Researcher: What surface does this nanobody cover on its target, a DUF3168 domain-containing protein from Gammaproteobacteria?

Target sequence: MLIRPIIQRLEESPVFKTVRFSRDVPELDSFKPNELPAVYLLPAMVRGGNDDGDLTPQQEVTQVYSFCVITAAPTNNGNDEPLAEALDDLRARLFGFQLGPEYAPFSIGDGDLFDFNTRVNAWVESYITRRTYRK

Starting nanobody: QVQLVESGGGLVQAGGSLRLSCAASGFTFPPLFMAWYRQAPGKEREWVAAILPFIDKTKYADSVKGRFTISRDNAKNTVYLQMNSLKPEDTAVYYCYVLAARRYWGQGTQVTVSA

Structure prediction before any mutation:
């Protein structure tokens, strides 16, 4: 699982003020305004594929990288523009991004609102790649 | 194929309890996010409770805090909603929701709370 290239790519964002890898996303009340928008990379989920190397052993392994995006809630008129803007930036940076030569470009998975309060929204979203192993 | 099989709905008197179950199977990847939503007649579907299994984090809508508990059994890939101190306002179809790279919805199970 390659974490550093993802973190470096997201740290280039003019939108995200906090970029972290963590199994432990802080409680919503703990976020300060100057830390938002934030993005947390969660541990990858991995599934092996079928062996499709007839003459040389090879296997394709699908990897799902998941992100928790935390933004300020809208303060007026109920618009979700801070979340929409952060998600647009995340998607623009990760869609088509390759972790390395043996990795397929990321495709965008599904996402949804995980948590919220009057100050903060937390959205989770998945991105999918495949890595090919060869002997 | 992905399957979500909900059970445990029914008719119960106010103050009573029910336990909903959603057995999830056929996923290529373990669920990232599991939740319960509900929809009362003539109203929009609303979120009730959620769990992020990898970090054991749970959240509840304000209307159910202290009365409902979401939990899961990793071995069975099943999510539960323990519903205590039920009120007539809790009457709705309850839907299991799973996010695992893709979104999946259950068919729903009816909960009816009589006064």
């Amino acid at each position: 699982m390659l974490i550093r290239p993802i973190i470096q790519r997201l740290e280039e964002s003019p939108v995200f003020k906090t970029v972290r890898f963590s199994r432990d996303v802080p409680e919503l009340d703990s976020f300060k305004p100057n830390e938002l928008p934030a993005v947390y990379l969660l541990p990858a989920m991995v599934r092996g594929g079928n062996d499709d190397g007839d003459l040389t052993p090879q296997q394709e392994v699908t990897q799902v990288y998941s992100f928790c995006v935390i933004t300020a809630a809208p303060t007026n008129n109920g618009n979700d523009e801070p979340l929409a803007e952060a998600l647009d930036d995340l998607r623009a940076r990760l869609f088509g991004f390759q972790l390395g030569p043996e990795y397929a470009p990321f495709s965008i998975g599904d996402g949804d609102l995980f948590d919220f309060n009057t100050r903060v929204n937390a959205w989770v979203e998945s991105y999918i790649t495949r890595r090919t192993y060869r002997k | 194929q992905v399957q979500l099989v909900e059970s445990g709905g029914g008719l119960v008197q106010a103050g009573g309890s029910l336990r909903l179950s959603c057995a999830a199977s056929g996923f290529t990847f373990p669920p990232l996010f599991m939740a319960w939503y509900r929809q009362a007649p003539g109203k929009e579907r609303e979120w009730v409770a959620a769990i992020l299994p990898f970090i054991d984090k749970t959240k509840y809508a304000d209307s159910v805090k202290g009365r409902f508990t979401i939990s899961r059994d990793n071995a069975k890939n099943t999510v539960y909603l323990q519903m205590n101190s039920l009120k007539p306002e809790d009457t709705a179809v309850y839907y299991c929701y799973v996010l695992a790279a893709r979104r999946y919805w259950g068919q729903g199970t009816q909960v009816t709370v009589s006064a």

Modeller: It covers a face of beta strands and a neighbouring loop. The target offers nonpolar side chains such as Met45, Val64 and Phe114, alongside acidic Glu27, Asp110, Asp112 and Asp115. Numbering is sequential along each chain, with no antibody scheme. All structures and binding changes here are computed, not measured. Each trial mutates the nanobody's parent sequence, meaning the best design so far.

Researcher: What does p.Arg102Gly, in CDR3, do to target engagement?

Modeller: Probably nothing, so the parent stays. Arginine only grazes target Asp110, while glycine hydrogen-bonds to it through the backbone. The side chain seems dispensable in this setting.

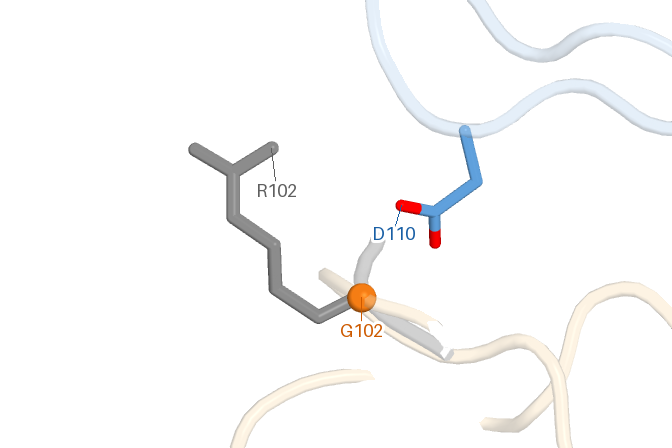
p.Arg102Gly beside target Asp110, with the old binder laid onto the new pose, the old side chain gray, the new residue orange and the target blue. Here and below, any dashes link polar atoms that lie close in one sampled model; only those that persist from model to model count as bonds in the text.

Researcher: Is p.Tyr97Leu/p.Arg103Glu, also in CDR3, a stronger predicted binder?

Modeller: No, weaker, and it is dropped. The parent's Tyr97 hydrogen-bonds to target Asp112, and its Arg103 to Asp110 and Gly111. The variant cannot be placed reliably. Losing a hydroxyl and bringing negative charge near aspartates are both plausible causes.

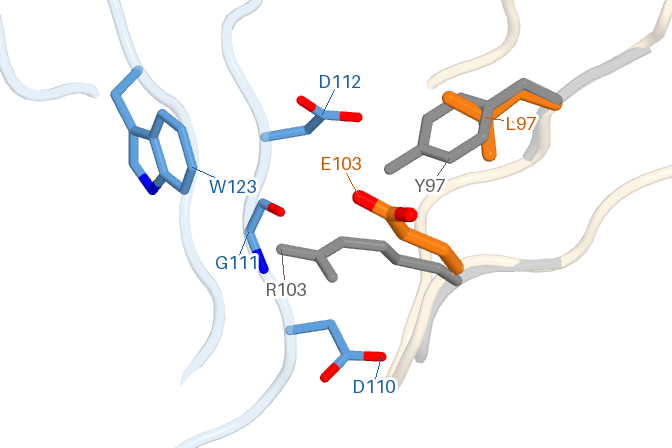
p.Tyr97Leu/p.Arg103Glu laid onto the parent's pose, near target Asp110, Gly111 and Asp112.

Researcher: How does p.Phe29Ile, in CDR1, affect complex formation?

Modeller: It is predicted to have little effect, so Phe29 stays. Isoleucine keeps the ring's contacts with target Arg47 and Val64 but loses Thr62. A smaller hydrophobic side chain apparently serves about as well.

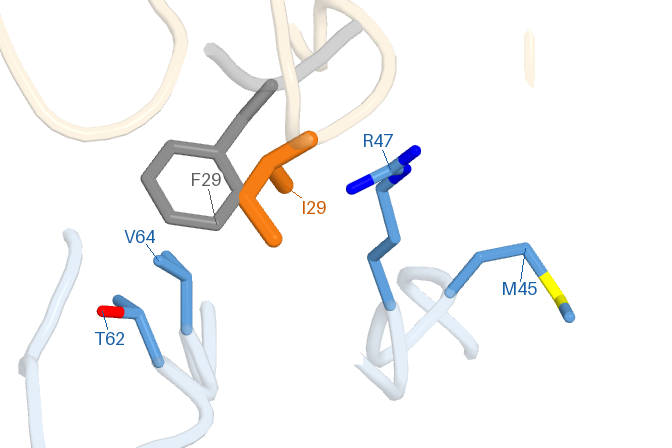
p.Phe29Ile with target Arg47, Thr62 and Val64.

Researcher: What follows for engagement from p.Ala101Val/p.Arg103Lys in CDR3?

Modeller: Probably much stronger engagement, and this becomes the parent. Valine keeps alanine's backbone bond to target Asp110 and its contact with Ile128, and also reaches Val64. Lysine preserves arginine's hydrogen bonds and adds contact with target Asp112. Fuller nonpolar packing and a better-placed positive charge could each contribute.

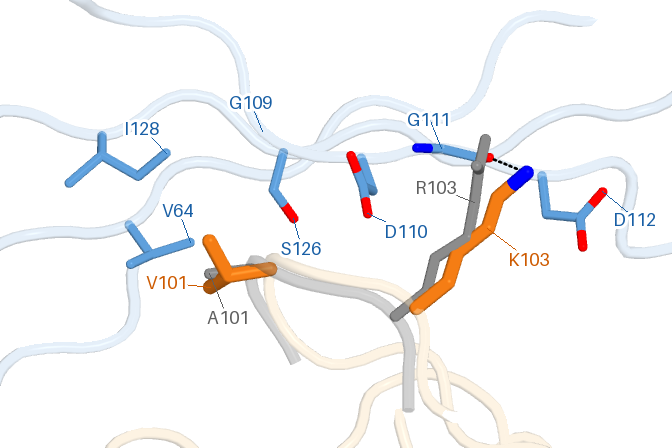
p.Ala101Val/p.Arg103Lys with target Val64, Asp110, Asp112 and Ile128.

Researcher: Is p.Leu32Ile/p.Phe33Leu/p.Tyr97Phe, across CDR1 and CDR3, expected to bind more strongly?

Modeller: No, the prediction is weaker, so the parent stands. Ile32 keeps target Met45 and adds Val124, and Leu33 still meets Phe114. Phe97 touches target Asp112 but lacks tyrosine's hydrogen bond to it. That loss may matter, though the mutations are not separated.

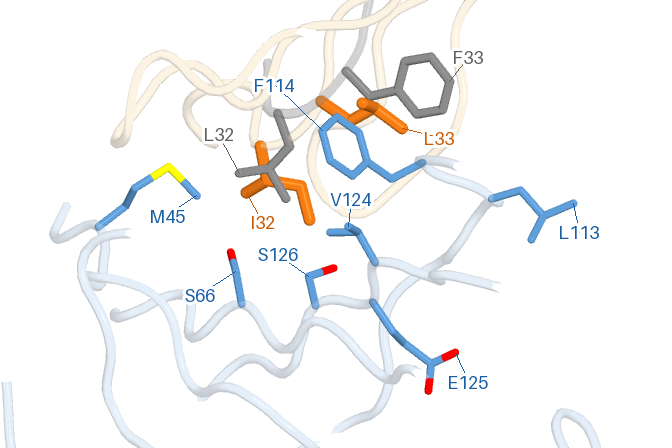
p.Leu32Ile/p.Phe33Leu with target Met45, Phe114 and Val124.

Researcher: What happens to complex formation with p.Lys57Arg in CDR2?

Modeller: It is predicted to be favoured, and Arg57 is carried forward. Arginine keeps lysine's salt bridge to target Glu27, lies against that residue and adds a hydrogen bond to the Val25 backbone. Its broad guanidinium group probably serves acid and backbone together more easily.

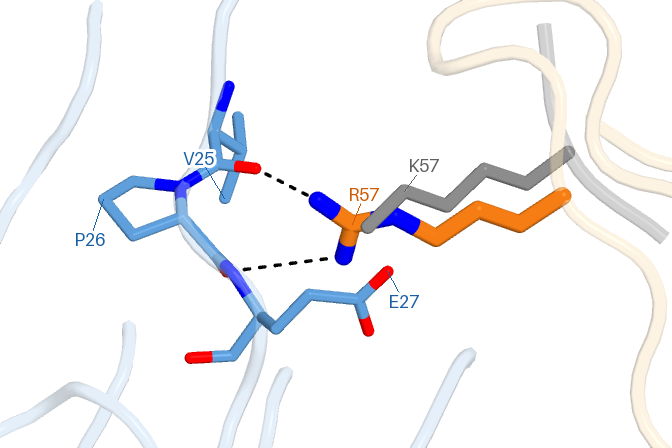
p.Lys57Arg with target Val25, Pro26 and Glu27.

Researcher: How does engagement respond to p.Phe29Trp/p.Pro30Glu/p.Leu52Met, in CDR1 and CDR2?

Modeller: It probably strengthens, and all three join the parent. Trp29 covers the same target residues as phenylalanine: Met45, Val46, Arg47, Thr62 and Val64. Glu30 only brushes target Met45, where proline rested, and Met52 meets Phe114 as leucine did. Binder Lys59 gains contact and a backbone bond with target Phe116. The larger ring may cover its patch better, but no mutation can take sole credit.

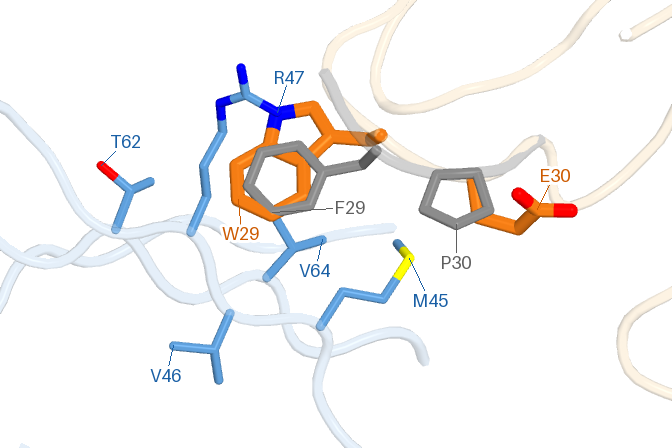
p.Phe29Trp/p.Pro30Glu with target Met45, Arg47 and Val64.

Researcher: Does p.Trp29Phe/p.Val101Ala/p.Lys103Arg give a stronger predicted binder?

Modeller: No, a far weaker one, which is set aside. Phe29 holds only target Val46 and Arg47, and Ala101 loses Ile128. Arg103 gains a salt bridge to target Asp110 but gives up Asp112. The new bridge apparently cannot offset the lost contacts.

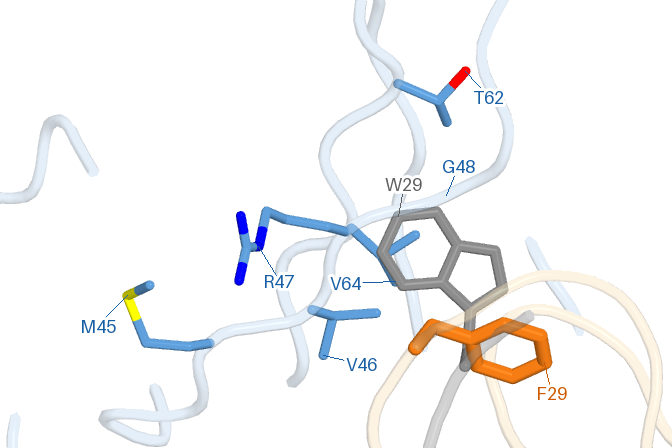
p.Trp29Phe with target Met45, Val46, Arg47 and Val64.

Researcher: What is the outlook for the complex with p.Phe54Val/p.Arg57Ile/p.Leu99Ser, in CDR2 and CDR3?

Modeller: Its formation is predicted to be strongly disfavoured, and the parent stays. No dependable arrangement emerges. In the parent, Phe54 lies among target Leu42, Cys68, Phe114 and Val124, Arg57 pairs with Glu27, and Leu99 covers Asp110 and Gly111. Disturbing these sites together is probably too much.

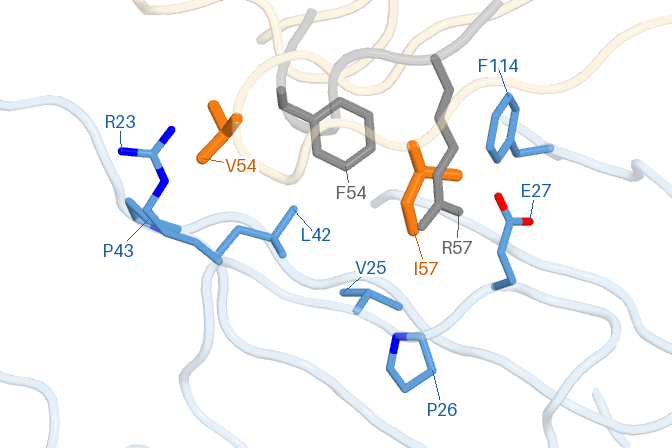
p.Phe54Val/p.Arg57Ile with target Glu27, Leu42 and Phe114.

Researcher: What does p.Arg57Asn mean for engagement?

Modeller: Probably weaker engagement, so Arg57 stays. The salt bridge to target Glu27 and the bonds to the Val25 and Pro26 backbone vanish, leaving no lasting contact. Asparagine is polar, but seems to lack the reach and charge that lysine and arginine supply.

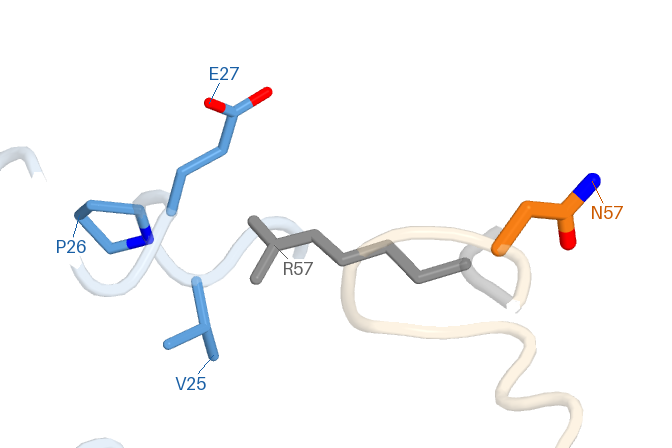
p.Arg57Asn with target Val25, Pro26 and Glu27.

Researcher: Is p.Met52Trp/p.Arg102Val predicted to outdo the parent?

Modeller: No, its modelled binding is far weaker, and it is discarded. Trp52 keeps target Phe114 and adds Asp115, but binder Phe54 loses Cys68 and Phe114, which suggests crowding. Val102 also forfeits the salt bridge that arginine makes with target Asp110 in this parent. Either change could be responsible.

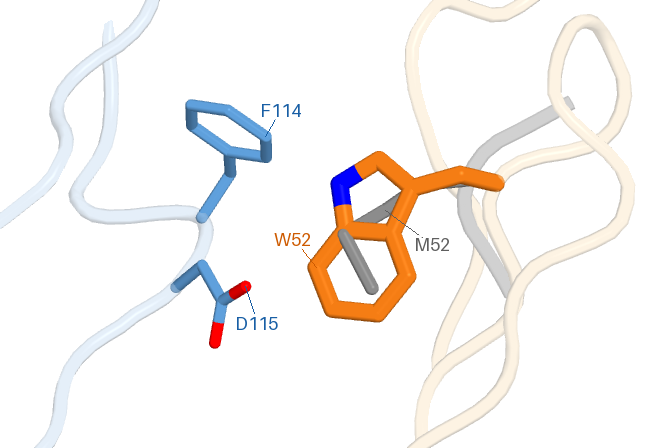
p.Met52Trp with target Phe114 and Asp115.

Researcher: How does complex formation fare with p.Trp29Asn?

Modeller: It is predicted to be heavily disfavoured, so Trp29 remains. Of the target patch under tryptophan, asparagine touches only Val64. Since isoleucine earlier matched phenylalanine, the likely need is hydrophobic bulk, which a small amide cannot provide.

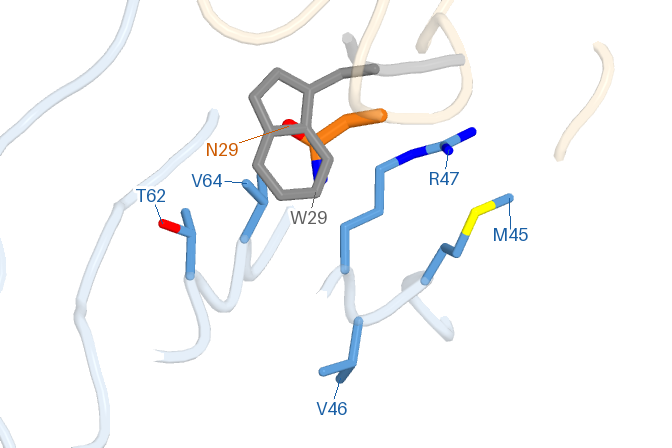
p.Trp29Asn with target Met45, Arg47, Thr62 and Val64.

Researcher: What is the consequence of p.Phe54Val alone for engagement?

Modeller: Probably weaker engagement, and Phe54 is kept. Valine retains target Leu42 but loses Cys68, Phe114, Val124 and the backbone hydrogen bond involving Arg23. Being nonpolar seems insufficient here without the ring's reach.

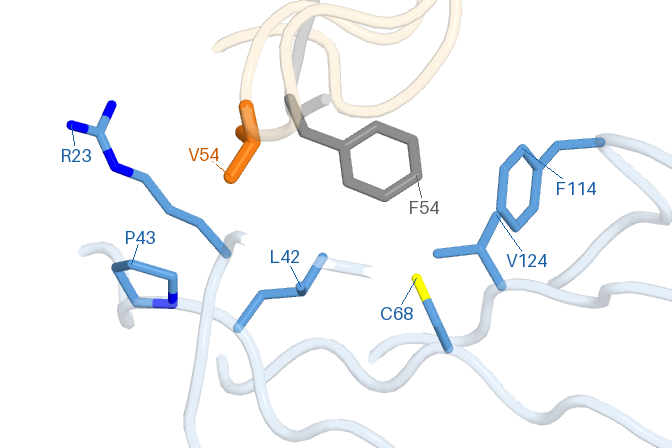
p.Phe54Val with target Arg23, Leu42, Cys68, Phe114 and Val124.

Researcher: Is p.Leu32Ile/p.Lys59Ile/p.Leu99Ser, spanning all the CDRs, a stronger binder in the predictions?

Modeller: No, far weaker, so nothing is adopted, and its position on the target is uncertain. The parent's Leu32 touches target Ser66, and its Lys59 pairs with Asp115 and bonds to the Phe116 backbone. Isoleucine can make neither polar link. Ser99 also featured in another variant that could not be placed, so it too is suspect.

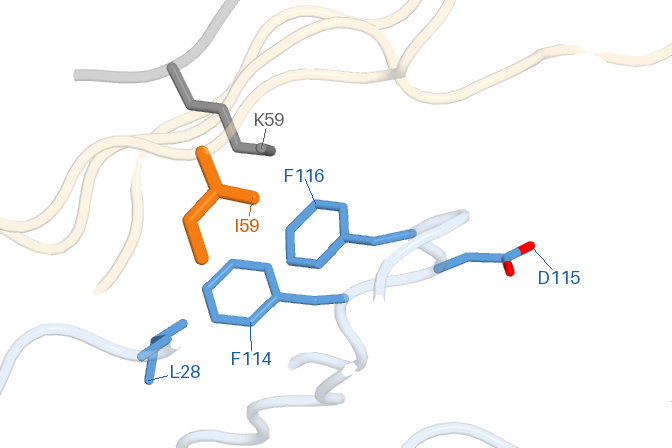
p.Lys59Ile with target Phe114, Asp115 and Phe116.

Researcher: What does p.Trp29Phe/p.Pro53Leu/p.Val101Ala do to complex formation?

Modeller: It is predicted to be disfavoured, and the parent holds. Phe29 loses target Val46, and Ala101 loses Ile128. In CDR2, proline's faint contact with target Arg23 disappears. The drop is smaller than when the same changes at 29 and 101 came with Arg103, hinting that Lys103 helps, although Leu53 clouds the comparison.

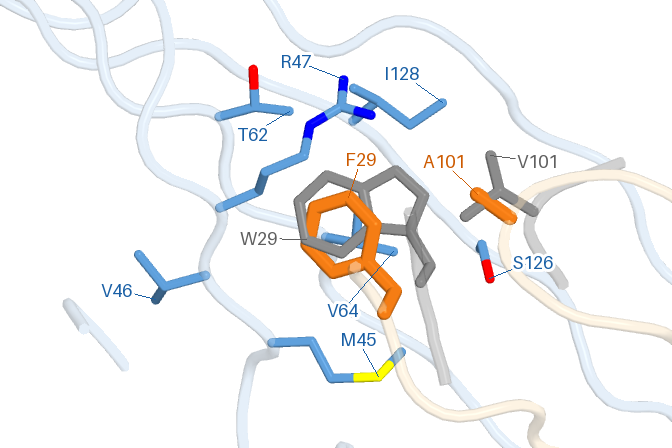
p.Trp29Phe/p.Val101Ala with target Val46, Val64 and Ile128.

Researcher: How is engagement affected by p.Trp29Phe/p.Leu32Gln/p.Tyr97Arg?

Modeller: It is probably much weaker, so the variant is dropped. The mutations shrink the ring over target Met45 and Val64, replace the leucine against Ser66 with an amide, and remove the hydroxyl bonded to Asp112. No trustworthy structure results, so contacts cannot identify the cause.

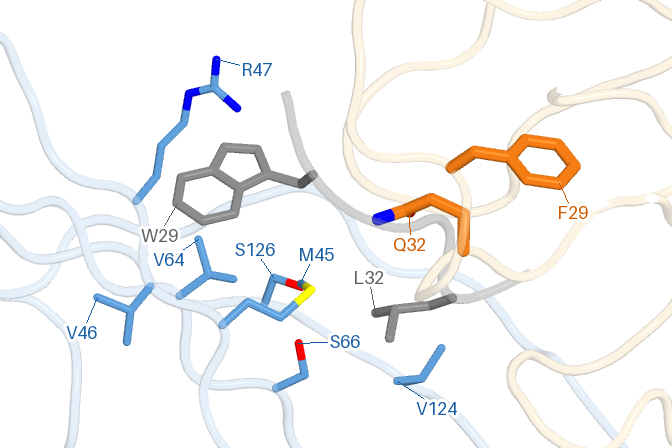
p.Trp29Phe/p.Leu32Gln laid onto the parent's pose, near target Met45, Val64 and Ser66.

Researcher: Would p.Glu30Val/p.Lys103Asn be expected to bind more tightly?

Modeller: No, it is predicted to bind far more weakly and is not kept. Position 30 hardly meets target Met45 either way. Asn103 keeps its backbone bond to target Asp110 but loses Asp112 and the bond to Gly111. Removing positive charge from this acidic strand is the likelier explanation, though it is not isolated.

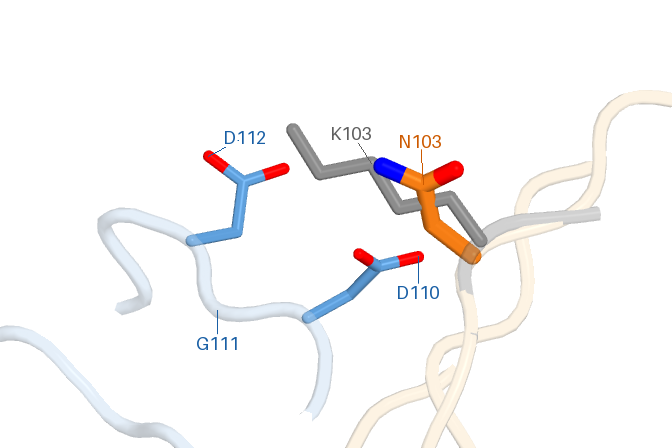
p.Lys103Asn with target Asp110, Gly111 and Asp112.

Researcher: What is the effect of p.Thr28Arg, in CDR1, on complex formation?

Modeller: It is predicted to be essentially unaffected, so Thr28 stays. Arginine keeps threonine's contact with target Arg47 and adds hydrogen bonds involving Arg47 and Thr62. It also brings like charges together, which may cancel the gain.

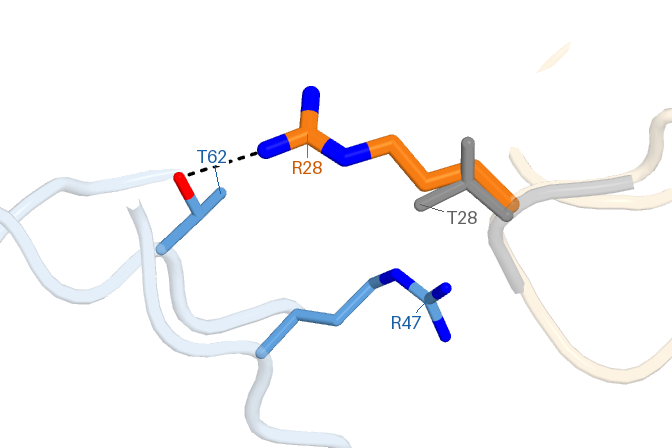
p.Thr28Arg with target Arg47 and Thr62.

Researcher: Which design is best overall?

Modeller: The one carrying p.Phe29Trp/p.Pro30Glu/p.Leu52Met/p.Lys57Arg/p.Ala101Val/p.Arg103Lys. It is predicted to bind far better than the starting nanobody, with a confidently modelled interface.

Final sequence: QVQLVESGGGLVQAGGSLRLSCAASGFTWEPLFMAWYRQAPGKEREWVAAIMPFIDRTKYADSVKGRFTISRDNAKNTVYLQMNSLKPEDTAVYYCYVLAVRKYWGQGTQVTVSA

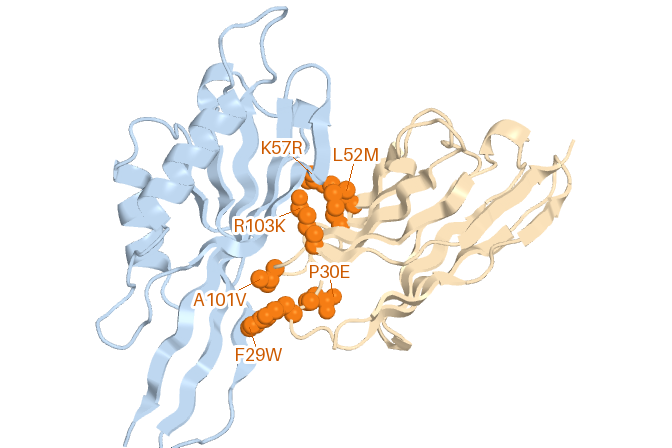
The final complex, with the target pale blue, the binder pale orange and side chains that differ from the start as orange spheres.

Researcher: What does this target want from a binder?

Modeller: The predictions favour hydrophobic bulk on the strands and positive charge beside the acids. Single mutations support a large nonpolar residue at binder position 29, over target Met45, Arg47 and Val64; phenylalanine at 54, reaching target Leu42, Cys68 and Phe114; and arginine at 57, against target Glu27 and the nearby backbone.

Combined mutations suggest, less firmly, keeping binder Val101 against target Val64 and Ile128, Lys103 and Tyr97 beside Asp112, Leu99 over Asp110 and Gly111, and Lys59 paired with Asp115. The predictions argue against small polar residues at 29 or 57 and a shorter side chain at 54, and more tentatively against tryptophan at 52 or a neutral or acidic residue at 103. Extra hydrogen bonds bring no predicted gain at 28, where they come with a positive charge beside target Arg47.